Substitutions in a minibinder against a DUF3726 domain-containing protein

The target was a DUF3726 domain-containing protein, or possibly one domain of it: MNEIESLCKKAARGAGLSWGLAEEAGKAARWLSAHGLDGPGVLATQLRQNDGCAYQQLAPDVSAEPWQVPGHALCPLIAGATLSDHAYLLRSNGRIELRQVAHPQLLLPFASATARQLGLWLELSWNGCCLKFSPSGEAWLVRAQNLGAATAAQVRCACTDPAGTLGKPLAGSIPDLGDSPQHDLDHLAARTYVPASEASRLLGAGAGLSDNN

The starting minibinder was: GLTEEETIAEMEKLYYDVEQKYLGDKEKAFNEFVERIEKLGKKVGLEKLREYVKQFPERFRKFVNEALKKLE

Every structure and outcome here reflects how a prediction model saw the interface, and none was measured in a lab.

Round 1 tried A29L in the binder's second helix, and computed binding fell sharply. A29 had rested against the target's W19, whereas with leucine the model could not place the binder reliably. Alanine probably left room for the tryptophan ring that a larger side chain took away.

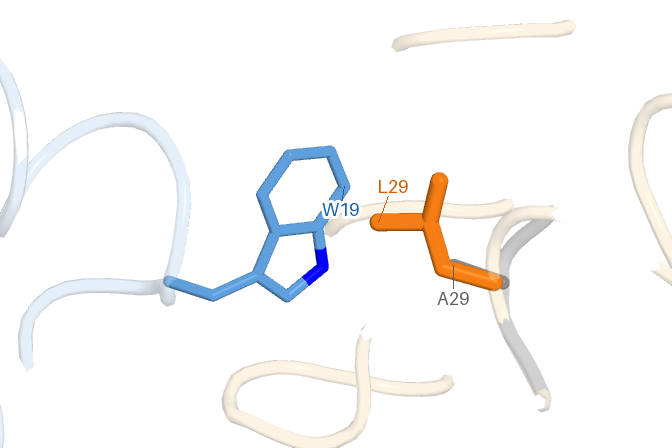
A29L beside target W19, with the variant laid onto the parent's pose and the old side chain in gray, the new one in orange and the target in blue. Each close-up shows one of several predicted models, with close polar atoms joined by dashes; the text goes by what most predictions agree on, which may be fewer bonds.

Round 2, F63K in helix 4, was predicted to be very harmful. The phenylalanine had also touched target W19, and the lysine variant had no convincing binding mode. Trading an aromatic ring for a flexible, charged chain likely spoiled the nonpolar surface that received the tryptophan.

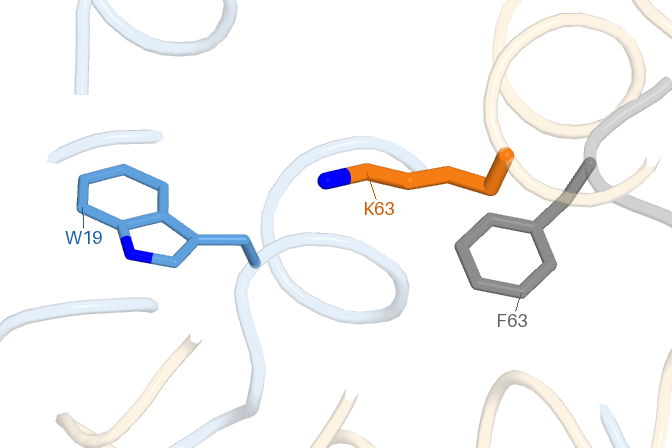
F63K shown with target W19.

In round 3, Q20L in helix 1 gave a much poorer predicted binder. The glutamine had only grazed target Y55, yet with leucine the binder's placement became uncertain. So light a contact did not explain so large a loss.

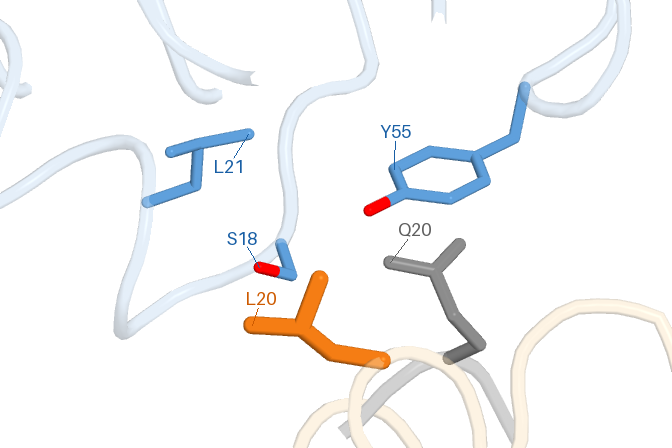
Q20L with target S18, L21 and Y55.

Round 4 put K26F into helix 2, which was predicted to destabilize the complex severely. K26 had lain against target W19 and formed a salt bridge with target E23, and no dependable complex emerged with phenylalanine. The ring could not pair with the glutamate and may have been too bulky and rigid beside the tryptophan.

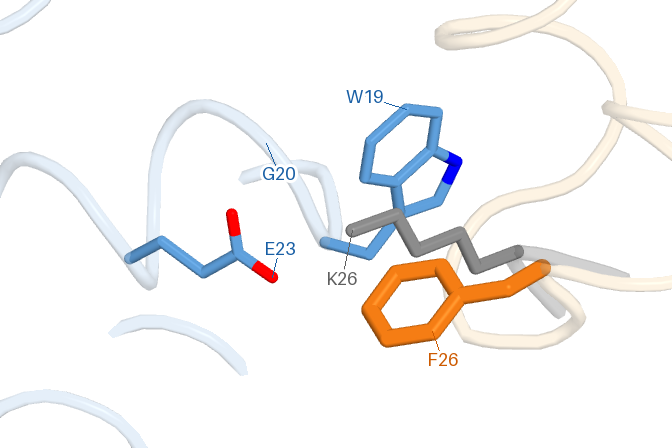
K26F laid onto the parent's pose, near target W19, G20 and E23.

With F60I in helix 4, round 5 sent computed binding up substantially. Both side chains touched target D85, so the visible differences lay elsewhere. On helix 1, binder E12 gained a hydrogen bond and close contact with target H86, and binder Y16 also reached that histidine. Meanwhile, binder K26 lost its salt bridge to target E23, and binder R59 left target A81. The smaller isoleucine may have let helix 1 settle closer to the target. This variant became the parent sequence.

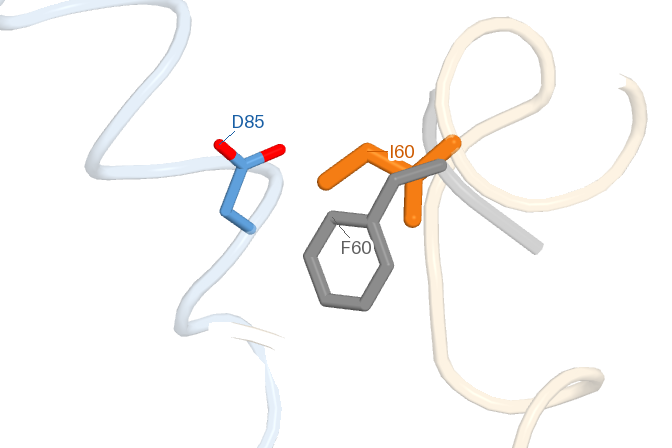
F60I next to target D85.

Round 6 tested I8A in helix 1, and the result was a far poorer predicted binder. Neither isoleucine nor alanine touched the target consistently, but binder E12 and Y16 both lost hold of target H86. The effect was presumably indirect, with the isoleucine's bulk helping to position the helix.

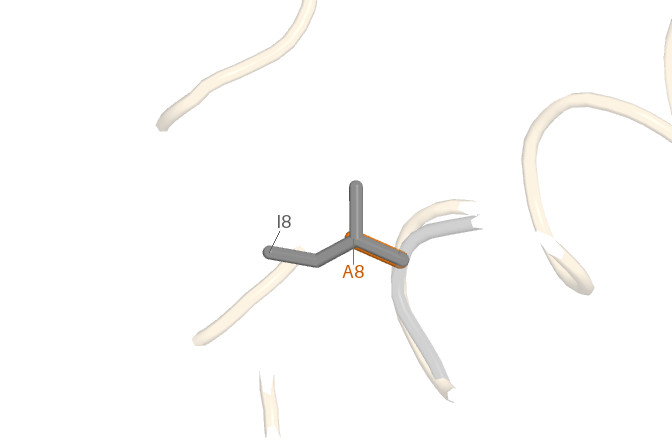
I8A with the old binder laid onto the new pose and no target residue near enough to draw.

Y16F, in round 7, was predicted to be strongly harmful. This helix 1 tyrosine had hydrogen-bonded to target D85 and leaned against both D85 and H86, while phenylalanine only brushed D85. The binder shifted, parting its E12 from target H86 and its Q20 from target Y55, although its K26 regained the salt bridge to target E23. Since the substitution removed only a hydroxyl, the bond to the aspartate looked like an important anchor.

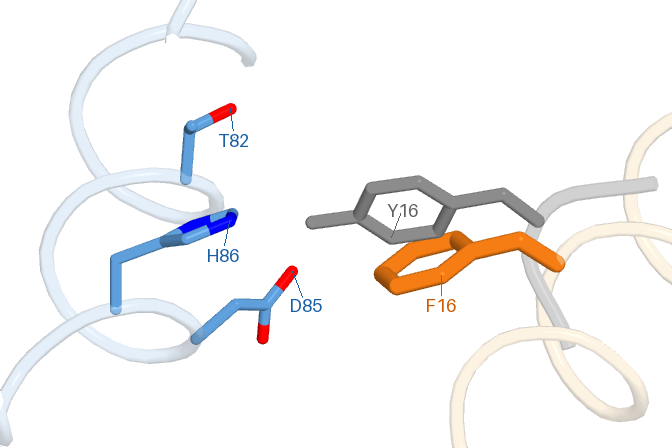
Y16F with target T82, D85 and H86.

Round 8 made Q55Y in helix 3, and computed binding went down. The backbone of binder Q55 had hydrogen-bonded to target Q117, but the tyrosine found no lasting partner. The binder moved, losing the contacts of its E12 with target H86 and the packing of its Y16 against target D85. In exchange, binder E19 bonded to the backbone of target L21 and binder K26 paired with target E23. Tyrosine has the same backbone atoms as glutamine, so its ring probably broke the bond indirectly by changing how the binder sat.

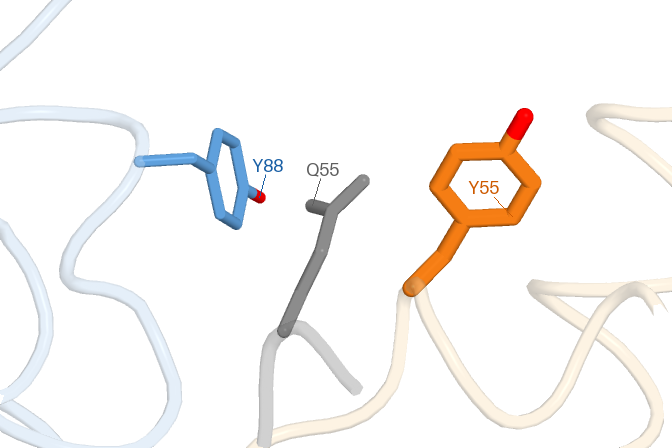
Q55Y shown with target Y88.

Round 9 introduced Y22W in the loop after helix 1 and was predicted to destabilize the complex greatly. Both residues made a backbone hydrogen bond to target W19, and the only change elsewhere was the return of the salt bridge from binder K26 to target E23. The contacts left this drop unexplained.

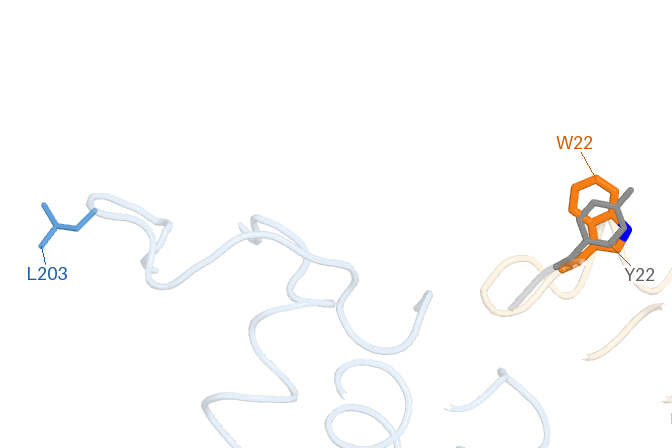
Y22W near target L203.

In round 10, K26V was predicted to be harmless, leaving computed binding about level. Valine kept the lysine's contact with target W19, though the binder shifted and its Y22 lost the backbone bond to that tryptophan. A positive charge here seemed dispensable, consistent with the parent sequence already lacking the salt bridge. The substitution was not carried forward.

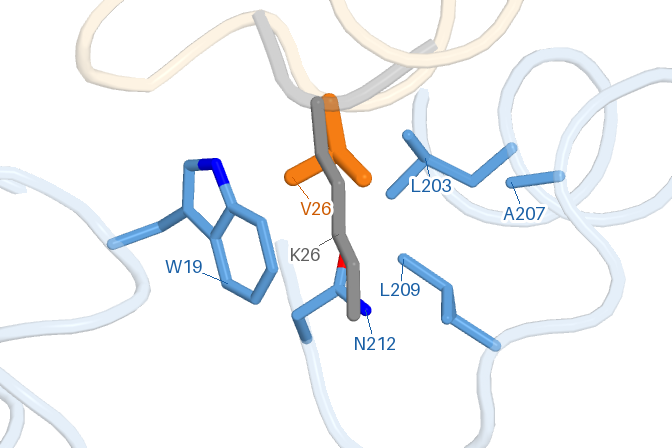
K26V with the old binder laid onto the new pose, among target W19, L203, A207, L209 and N212.

Round 11 tried I60Y, and computed binding dropped steeply. Isoleucine had sat against target D85, whereas the tyrosine variant could not be docked with any certainty. Taken with the result for phenylalanine, this suggested that the site suited a compact aliphatic side chain better than an aromatic ring, even one able to donate a hydrogen bond.

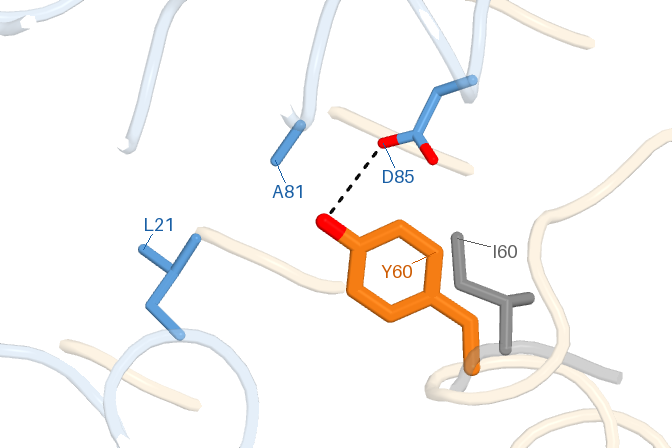
I60Y with target L21, A81 and D85.

K26L made a poorer predicted binder in round 12. Leucine kept the contact with target W19 and added target L203, while binder Y22 lost its backbone bond to W19. Valine had lost the same bond at no apparent cost, so that alone could not account for the result. Shape may have mattered, with a small valine or flexible lysine fitting more easily than leucine or phenylalanine.

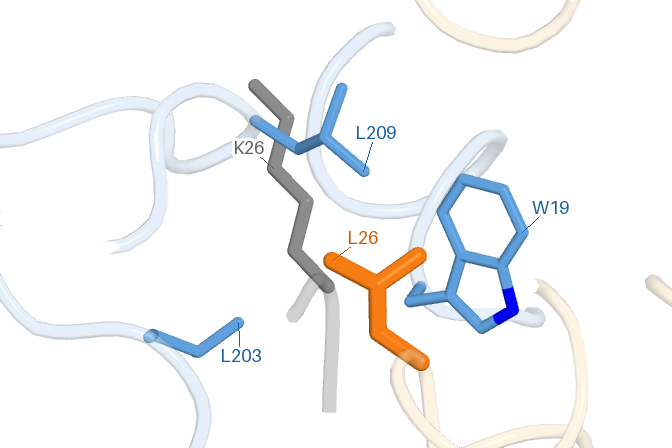
K26L beside target W19, L203 and L209.

Round 13, E12H in helix 1, was predicted to be highly harmful. The glutamate had touched and hydrogen-bonded to target H86, but histidine made only glancing contact with target D85. In the shifted complex, binder I60 came away from D85, and the backbone of binder L23 bonded to target R13. The imidazole apparently offered no good replacement for the lost grip on H86.

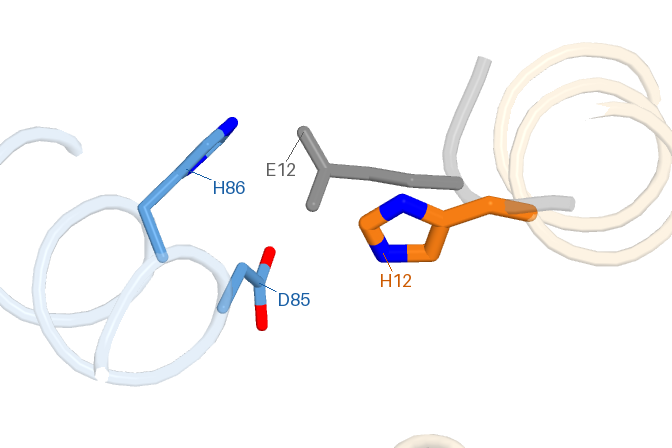
E12H with target D85 and H86.

Round 14 tested F63M, which lowered computed binding drastically. The phenylalanine had met target W19 in the starting design, and with methionine the model found no trustworthy arrangement. As both lysine and methionine fared badly, hydrophobicity alone seemed insufficient. The ring's shape may have supported the W19 site or the binder's own core.

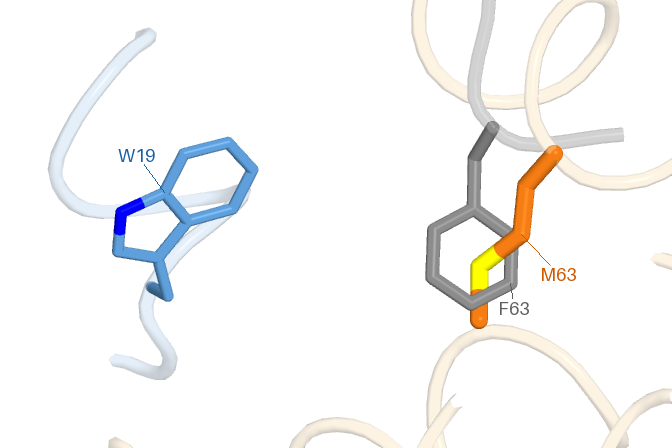
F63M shown with target W19.

In round 15, E12I was predicted to be helpful. Isoleucine gave up the glutamate's hydrogen bond but nestled against both D85 and H86 of the target. The binder shifted and engaged the start of helix 1, with its E5 and I8 meeting target Y88 and E5 hydrogen-bonding to target S92. Binder Y15 and Y22 lost their contacts with target W19, and binder Y16 left H86. A branched nonpolar side chain may have fitted this surface better than glutamate or histidine, while also removing a negative charge near D85. The substitution was kept.

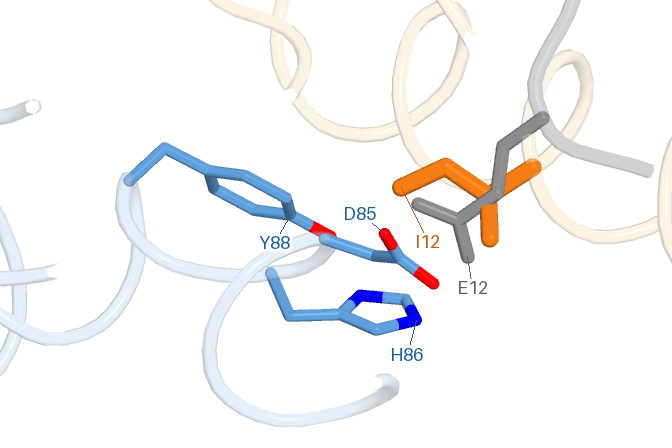
E12I with target D85, H86 and Y88.

The best design overall carried E12I+F60I and was a far better predicted binder than the start, with a confidently modelled interface: GLTEEETIAEMIKLYYDVEQKYLGDKEKAFNEFVERIEKLGKKVGLEKLREYVKQFPERIRKFVNEALKKLE

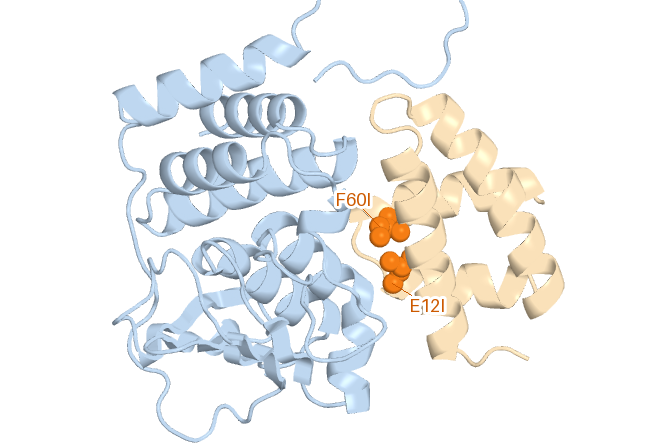
The whole final complex, with the target in pale blue, the binder in pale orange and the E12I+F60I side chains as orange spheres.

Overall, the predictions favored a binder that covered two patches of this target. Around target D85, H86 and Y88, they preferred isoleucine at binder positions 12 and 60, a tyrosine at 16 to hydrogen-bond with D85, and isoleucine over alanine at 8. Binder R59 added salt bridges to target E24 and D85, and binder P57 touched target S84, D85 and Q117, though neither position was varied. Around target W19, they favored a small alanine at binder position 29, lysine or valine at 26, and phenylalanine at 63, although that ring made no steady target contact in the final model. Binder E19, also never varied, hydrogen-bonded to target S18 and the backbone of target G20.

On the binder, the predictions argued against aromatic rings at 60, histidine at 12, leucine at 29, leucine or phenylalanine at 26, and removal of the hydroxyl at 16. They also favored keeping Q20, Y22 and Q55 over the replacements tried. Every substitution that introduced or enlarged an aromatic side chain lowered computed binding, while both gains came from placing a compact, branched side chain next to target D85.